Antibody recognition of the SUI1 homolog from Methanococcus maripaludis

An aspartate, set in a loop just ahead of a leucine and an isoleucine, distinguished this site on the Methanococcus maripaludis protein translation factor SUI1 homolog. All structures and outcomes here were computed, not measured, and real binding may differ.

Target: MPEICPICGLPKDLCVCEEIAKEEQKIKVYVTKRRFGKLMTVVDGFDADLIDVKDLAKKLKDICACGGTVKKDSIELQGDHRRKAEETLIKMGFSKDMIDVR

Starting antibody Fv: VH: QVQLVQSGAEVKKPGSSVKVSCKASGGGFEYLLISWVRQAPGQGLEYLGYIRPEDDTTRYNQKFKGRVTITADKSTSTAYMELSSLRSEDTAVYYCARGIIVTGEKNPLRYWGQGTMVTVSS VL: DVVMTQSPLSLPVTLGQPASISCRSSQSLLDSDGDTLLYWFQQRPGQSPRRLIYKASNRSSGVPDRFSGSGSGTDFTLKISRVEAEDVGVYYCMQNVQLPRTFGQGTKLEIK

Computed backbone of the complex, before any changes:
């Protein structure tokens, strides 16, 4: 008797619930443009039960030597700091496949 | 998955020492705040202290006057609590607990170990 | 040390009815950043404590929404809107404004 996914009701070999949940759980690291072409690094997609976003923002600002702010559940850093943000997250125990750098 | 797995129960004589281990899973051990809390039988919770493995900063409840030593081994993701000069009133369940990753001390005790019974009897 | 006083210490409740637990601190739990450093824990029989509420009013993930925390300064309340059988246990408040962190005496919730 094949196992049935309790969320979607499909047999587990047909179920994609885990794959969808993994994509939604990924931390996103990307750059956006502000006025006058200024770049901001955004780090988003945190699980508040696993990481303190305000404390992470303080560490990232120190590591990147830049300004930045926290907006609800995301971190914005002045400049393009995608590589340093990724490296910091990896040091904290997030695997590279949990981080989506764009 | 976040798990804290503690070492097994211990029976100790007065005047001896005990060292309880707490192995953390789920990554980010270096950036945690690992706390120790005890509970005597039928009693409430009593905070012992914490360690920050990132820099080995420790803070202790002064009630224990240096009888408690908290350490961490980053290579094994394991924290330790040693209580020396044991007395019968130290009989308790000892818990480790951790905050969330990158804890600034304001989000403590999110996840708890299973507890370790330490019995001190003559 | 900051003294944490809970009431009642014993709380028999009928299934499906609300429950309310009070916690009072010997000094304000408001810190310089504007955070209120009051926490609630549940300990079911034979289990480790489990954090329910952090910073007075925030539910930890996985905690049912029938649990809510409120209060400020020195007076705090944990409410359960409809008590279920799984809610049996001892509830503790804790302050985190100074070391040592201190807990209330506990409130034992039982089903009548």
């Amino acid at each position: 008797m094949p196992e049935i996914c309790p969320i979607c009701g499909l047999p587990k070999d047909l179920c994609v619930c885990e794959e969808i949940a993994k994509e939604e759980q990924k931390i996103k690291v990307y750059v956006t443009k502000r006025r006058f072409g200024k770049l901001m690094t955004v780090v988003d997609g945190f699980d508040a039960d696993l990481i303190d976003v305000k404390d992470l923002a303080k560490k990232l600002k120190d590591i990147c030597a830049c300004g930045g702010t926290v907006k609800k559940d995301s971190i914005e850093l002045q400049g393009d700091h995608r590589r340093k943000a990724e490296e910091t997250l990896i040091k904290m125990g997030f695997s590279k496949d949990m981080i989506d750098v764009r | 998955q976040v798990q804290l797995v503690q070492s097994g129960a211990e029976v100790k004589k007065p005047g001896s020492s005990v060292k309880v281990s707490c192995k953390a899973s789920g990554g980010g051990f270096e950036y945690l705040l690992i706390s120790w809390v005890r509970q005597a039988p039928g009693q409430g919770l009593e905070y012992l202290g914490y360690i920050r493995p990132e820099d080995d900063t420790t803070r202790y409840n002064q009630k224990f006057k240096g009888r408690v030593t908290i350490t961490a081994d980053k290579s094994t993701s394991t924290a330790y609590m040693e209580l020396s000069s044991l007395r019968s009133e130290d009989t308790a369940v000892y818990y480790c607990a951790r905050g969330i990753i990158v804890t600034g001390e304001k989000n403590p005790l999110r996840y708890w170990g299973q507890g370790t019974m330490v019995t001190v009897s003559s | 040390d900051v003294v944490m006083t809970q009431s009642p210490l014993s709380l028999p409740v009928t299934l499906g009815q609300p429950a309310s637990i009070s916690c009072r601190s010997s000094q304000s739990l408001l810190d310089s950043d504007g955070d209120t450093l009051l926490y609630w824990f549940q300990q079911r029989p034979g289990q480790s404590p489990r954090r329910l509420i952090y910073k007075a009013s925030n539910r930890s993930s996985g905690v049912p929404d029938r649990f809510s925390g409120s209060g400020s300064g020195t007076d705090f309340t944990l409410k359960i809107s409809r008590v279920e059988a799984e809610d049996v246990g001892v509830y503790y408040c804790m302050q985190n404004v100074q070391l040592p962190r201190t807990f209330g005496q506990g409130t034992k919730l039982e089903i009548k």

H: and L: denote the antibody's heavy and light chains, each numbered sequentially; unprefixed residues belong to the target.

Initially, the aspartate, Asp49, formed a salt bridge with H:Arg110 and hydrogen-bonded to L:Ser61. In CDR-H3, H:Ile101 paired its backbone with those of Leu50 and Asp52. On the target's helices, H:Tyr31 rested against Lys91 and Met92, and H:Glu54 formed a salt bridge with Lys59.

1. On this prediction, H:Gly99Ser/H:Ile100Trp would make binding far weaker. In CDR-H3, H:Ile100 had lain against Asp49, Ile51 and Asp52, while H:Gly99 had no lasting contact. The variant could not be placed reliably. The bulky indole or the loss of glycine's flexibility may have disturbed the loop, and the starting design was retained.

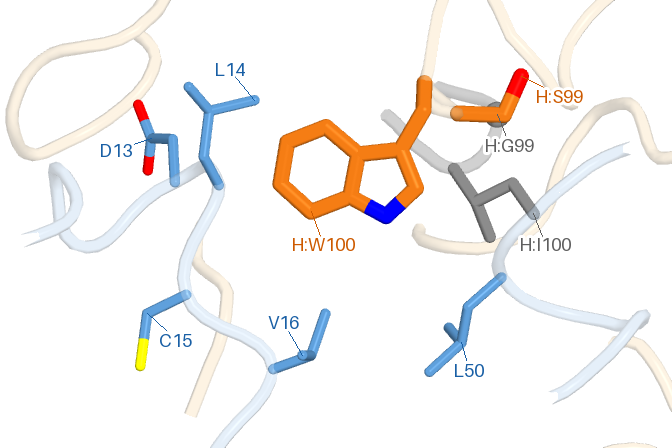
H:Gly99Ser/H:Ile100Trp with Leu14, Val16 and Leu50, the old binder overlaid on the new pose (old side chains gray, new orange, target residues blue). Here and below, any dashes link polar atoms that lie close in one sampled model; some don't hold up in repeat predictions, and the text doesn't count them.

2. Swapping in H:Ile100Lys left predicted binding about the same. Lysine kept isoleucine's contacts, added Leu50 and hydrogen-bonded to the Ala48 backbone, its methylene chain apparently standing in for isoleucine. Losses elsewhere, including the H:Arg110 salt bridge to Asp49, may have offset these gains. The mutation was not kept.

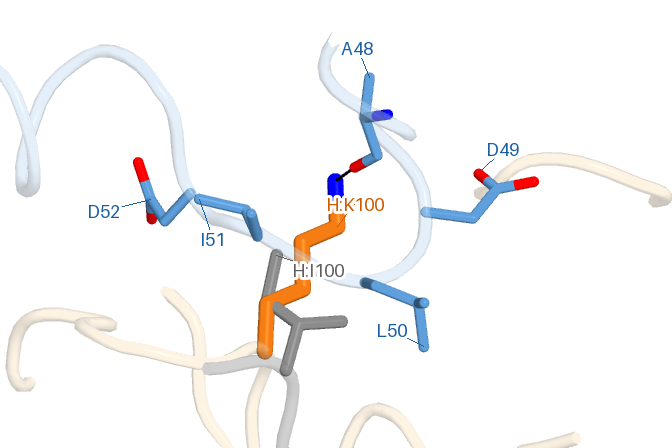
H:Ile100Lys with Ala48, Asp49, Leu50, Ile51 and Asp52.

3. Per the model, H:Gly26His/H:Gly27Ser probably enhanced recognition slightly. In a shifted pose, the CDR-H1 histidine lay against Gly93, whereas glycine had lacked a steady partner. H:Ser27, like its predecessor, only grazed the target. A ring may fit well over Gly93, which has no side chain, but neither mutation was tested alone. This became the best design so far.

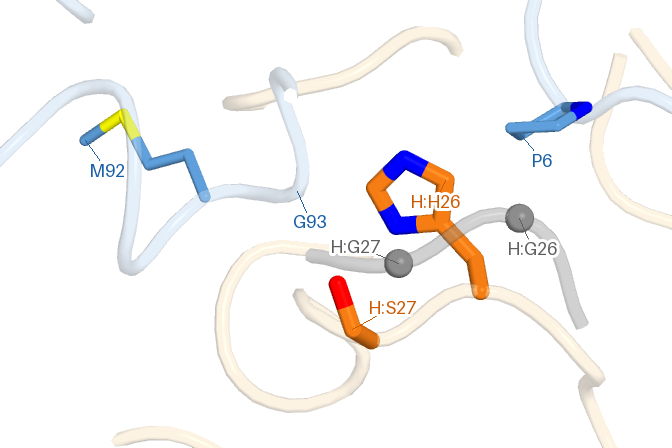
H:Gly26His/H:Gly27Ser with Pro6, Met92 and Gly93, the old binder overlaid on the new pose.

4. With L:Asp35Glu, the antibody was expected to bind about equally well. The CDR-L1 aspartate had brushed Lys54; the longer glutamate held no stable contact. The pose moved, bringing H:Val2 against Cys8 and Leu10 but separating H:Ile101 and H:Val102 from Ile51, perhaps an even trade. The variant was set aside.

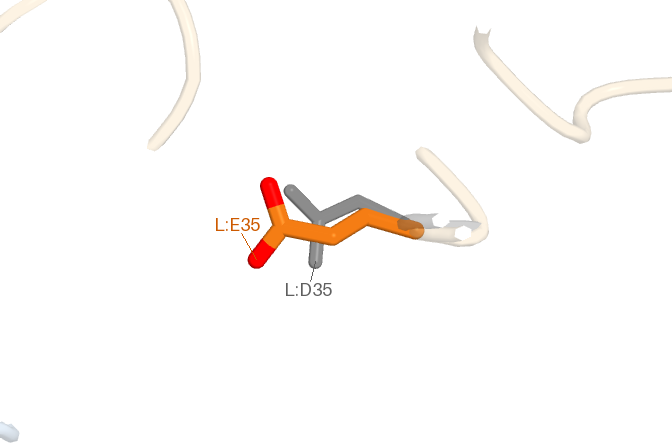
L:Asp35Glu, overlaid on the new pose, with no target residue close enough to draw.

5. On this prediction, H:Val102Gly would make binding stronger. Valine had touched Ile51, Asp55, Leu56, Lys59 and Met92, whereas glycine merely skimmed the surface. However, the pose shifted and neighbouring H:Thr103 gained hydrogen bonds to Asp55 and Lys59. Removing the branched side chain probably let the loop settle against these charged helical residues. The mutation was carried forward.

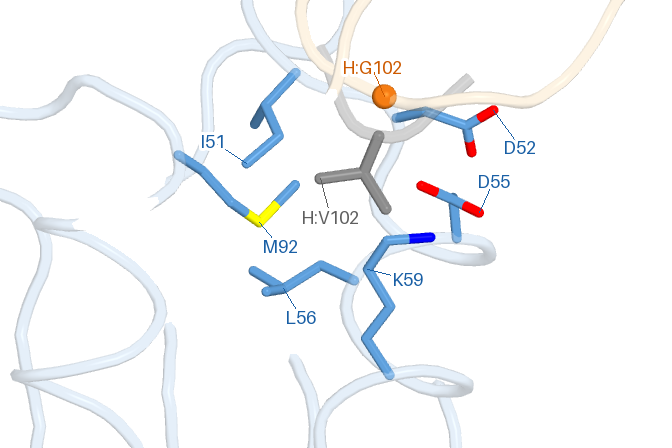
H:Val102Gly with Ile51, Asp52, Asp55, Leu56, Lys59 and Met92.

6. Swapping in H:Leu33Ile/L:Leu99Tyr gave modelled binding much like that of the best design so far. Neither position, in CDR-H1 and CDR-L3 respectively, engaged the target steadily before or after. H:Gln1 picked up contacts with Glu3 and Ile4 without evident benefit, and the pair was dropped.

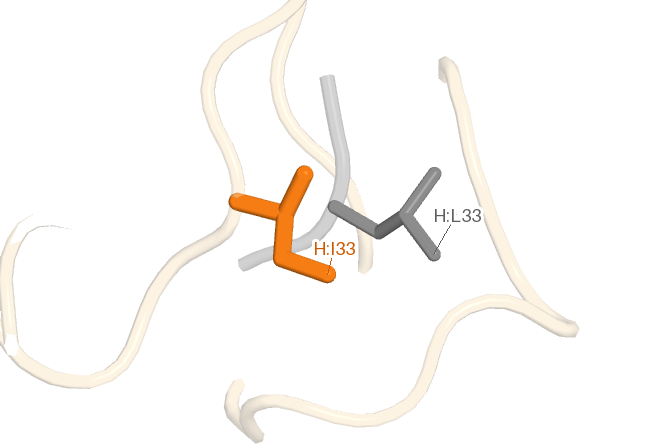
H:Leu33Ile, with no target residue within drawing range.

7. Per the model, H:Leu33Ile/H:Asp56Gly probably enhanced recognition. The latter mutation removed a charge from CDR-H2, but neither position had a persistent contact before or after, so contacts did not explain the gain. Neither mutation was tested singly, and both joined the best design so far.

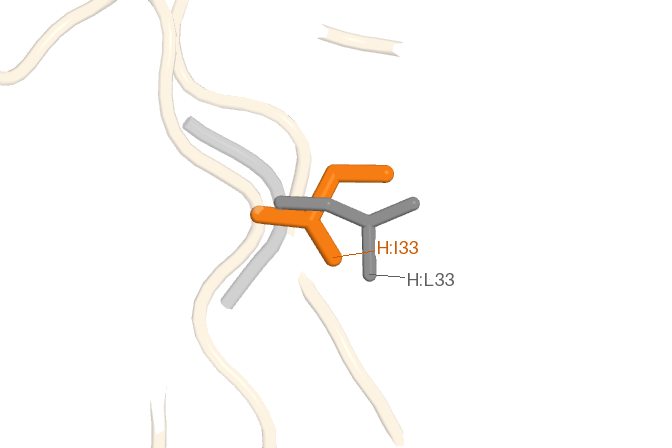
H:Leu33Ile, with no target residue near enough to show.

8. With H:Thr103Gln/H:Arg110His, the antibody was expected to bind far worse. Threonine had hydrogen-bonded to Asp55 and Lys59, and arginine had paired with Asp49; now no dependable pose emerged. Glutamine may have been too long, or histidine too short and weakly charged. Both were discarded.

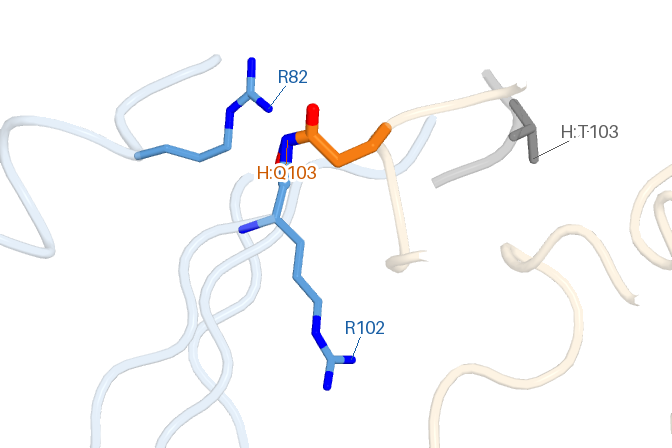
H:Thr103Gln with Arg82 and Arg102, overlaid on the new pose.

9. On this prediction, H:Ile101Glu/H:Thr103Ala would make binding far weaker. Isoleucine had nestled among Leu50, Ile51, Met92 and Phe94, where burying a carboxylate would presumably be costly. Alanine also lacked the hydroxyl that had engaged Asp55 and Lys59. The variant's placement was uncertain, and it was not kept.

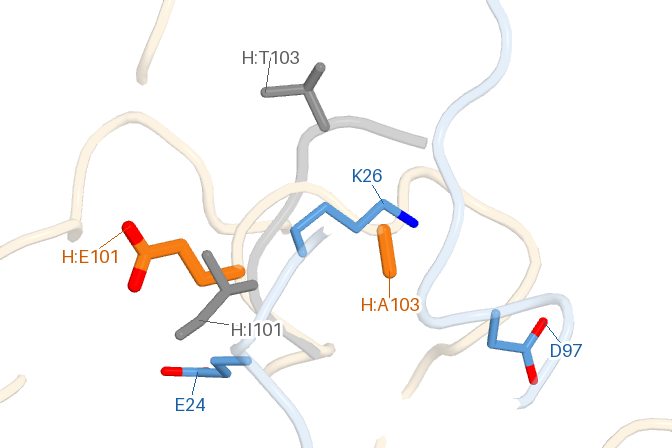
H:Ile101Glu/H:Thr103Ala with Glu24, Lys26 and Asp97, overlaid on the new pose.

10. Swapping in H:Gly102Lys/H:Arg110Lys produced a much weaker predicted binder, with no trustworthy pose. Lysine may have crowded glycine's place near Asp52, Asp55 and Met92, or failed to reproduce arginine's grip on Asp49 despite its matching charge. The variant was rejected.

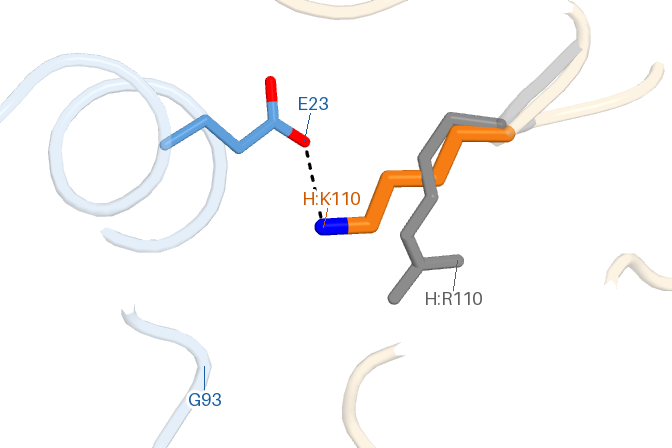
H:Arg110Lys with Glu23 and Gly93, overlaid on the new pose.

11. Per the model, H:Ile100Trp/H:Gly102Val probably impaired recognition severely. Tryptophan replaced the isoleucine lying along Asp49 to Asp52, while valine reversed an earlier favourable mutation. Added bulk at either position could explain why no clear binding mode was found. Neither was retained.

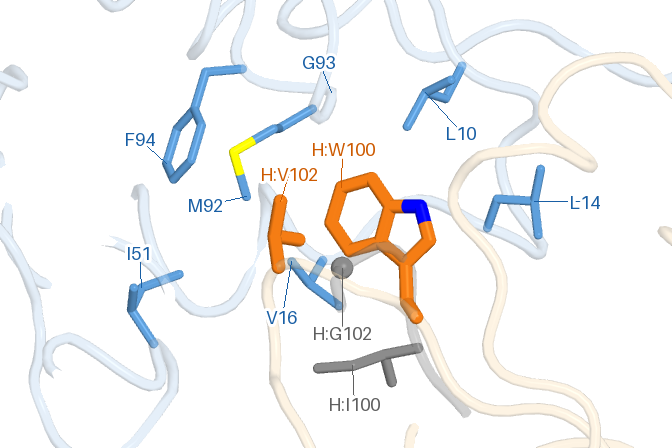
H:Ile100Trp/H:Gly102Val with Ile51, Met92, Gly93 and Phe94, overlaid on the new pose.

12. With H:Ser27Asn/H:Arg110Tyr, the antibody was expected to bind worse. Asparagine, like serine, only brushed the Gly93 region. Tyrosine leaned on Leu50, giving up arginine's salt bridge to Asp49, and H:His26 lost its hold on Met92 and Gly93. New contacts, including a hydrogen bond from L:Tyr54 to Asp49, apparently did not compensate. The pair was dropped.

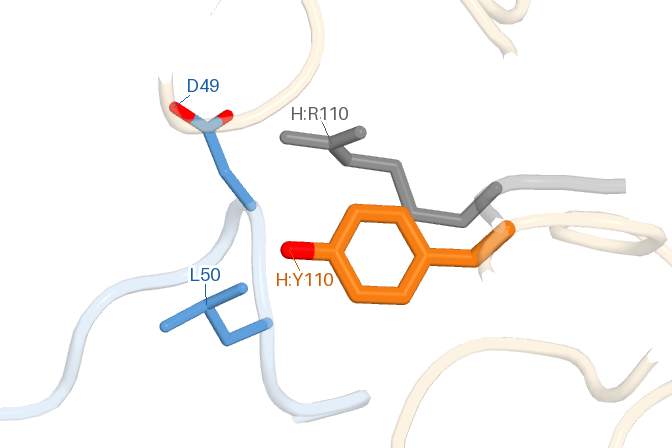
H:Arg110Tyr with Asp49 and Leu50.

13. On this prediction, H:Ile100His/L:Arg101Ile would make binding far weaker. The complex could not be modelled with confidence. A ring may have fitted poorly where isoleucine had lined the Asp49 loop, although the CDR-L3 arginine, without a steady target contact, could have mattered indirectly. The best design so far stood.

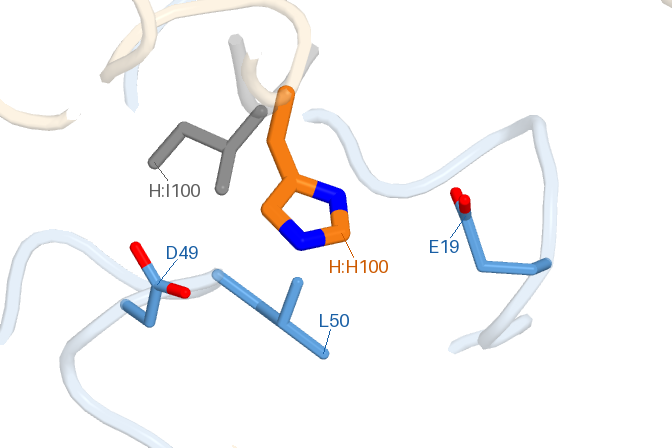
H:Ile100His with Glu19, Asp49 and Leu50, overlaid on the new pose.

14. Swapping in H:His26Ile/H:Gly102Asn gave a far weaker computed binder, whose orientation remained unresolved. Histidine had covered Gly93 and hydrogen-bonded to the Met92 backbone, a bond isoleucine's side chain could not supply. Asparagine may also have crowded the approach to Asp55. Neither mutation was kept.

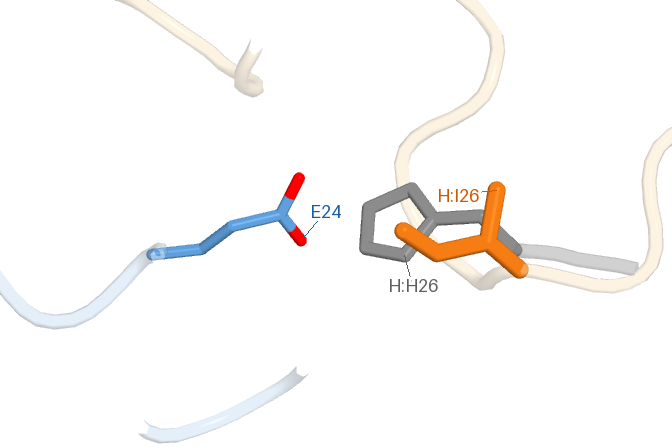
H:His26Ile with Glu24, overlaid on the new pose.

The best design overall was variant 7, carrying H:Gly26His/H:Gly27Ser/H:Leu33Ile/H:Asp56Gly/H:Val102Gly. It was predicted to bind far better than the starting antibody, with moderate confidence in its interface.

Final design: VH: QVQLVQSGAEVKKPGSSVKVSCKASHSGFEYLIISWVRQAPGQGLEYLGYIRPEDGTTRYNQKFKGRVTITADKSTSTAYMELSSLRSEDTAVYYCARGIIGTGEKNPLRYWGQGTMVTVSS VL: DVVMTQSPLSLPVTLGQPASISCRSSQSLLDSDGDTLLYWFQQRPGQSPRRLIYKASNRSSGVPDRFSGSGSGTDFTLKISRVEAEDVGVYYCMQNVQLPRTFGQGTKLEIK

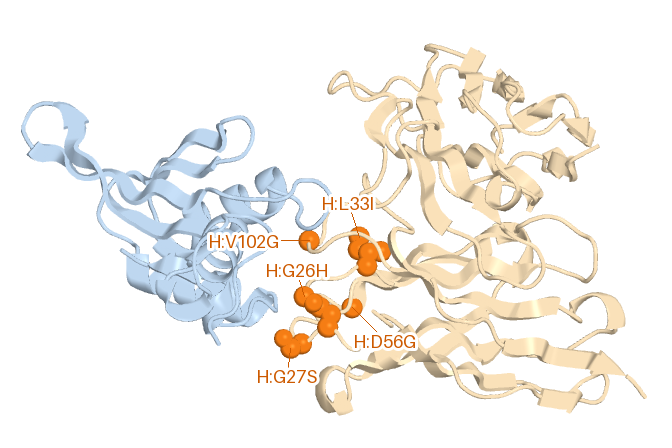
The final complex, with the target pale blue, the binder pale orange and side chains that differ from the start as orange spheres.

The predictions favoured a CDR-H3 laid along Asp49 to Asp52, with an aliphatic stem at H:100 and hydrophobic H:Ile101 pairing backbones while reaching Met92 and Phe94. They preferred glycine at H:102, a small hydroxyl side chain at H:103 for Asp55 and Lys59, and arginine at H:110 for Asp49, which L:Arg51 and L:Ser61 also held. H:His26 and H:Tyr31 supplied rings around Lys91 to Gly93, and H:Glu54 a negative charge for Lys59. The predictions argued against rings at H:100, charge at H:101, bulk at H:102, and replacing H:His26, H:Thr103 or H:Arg110. Of these cautions, only the preference for glycine over valine at H:102 rested on a single mutation; the rest were inferred from pairs.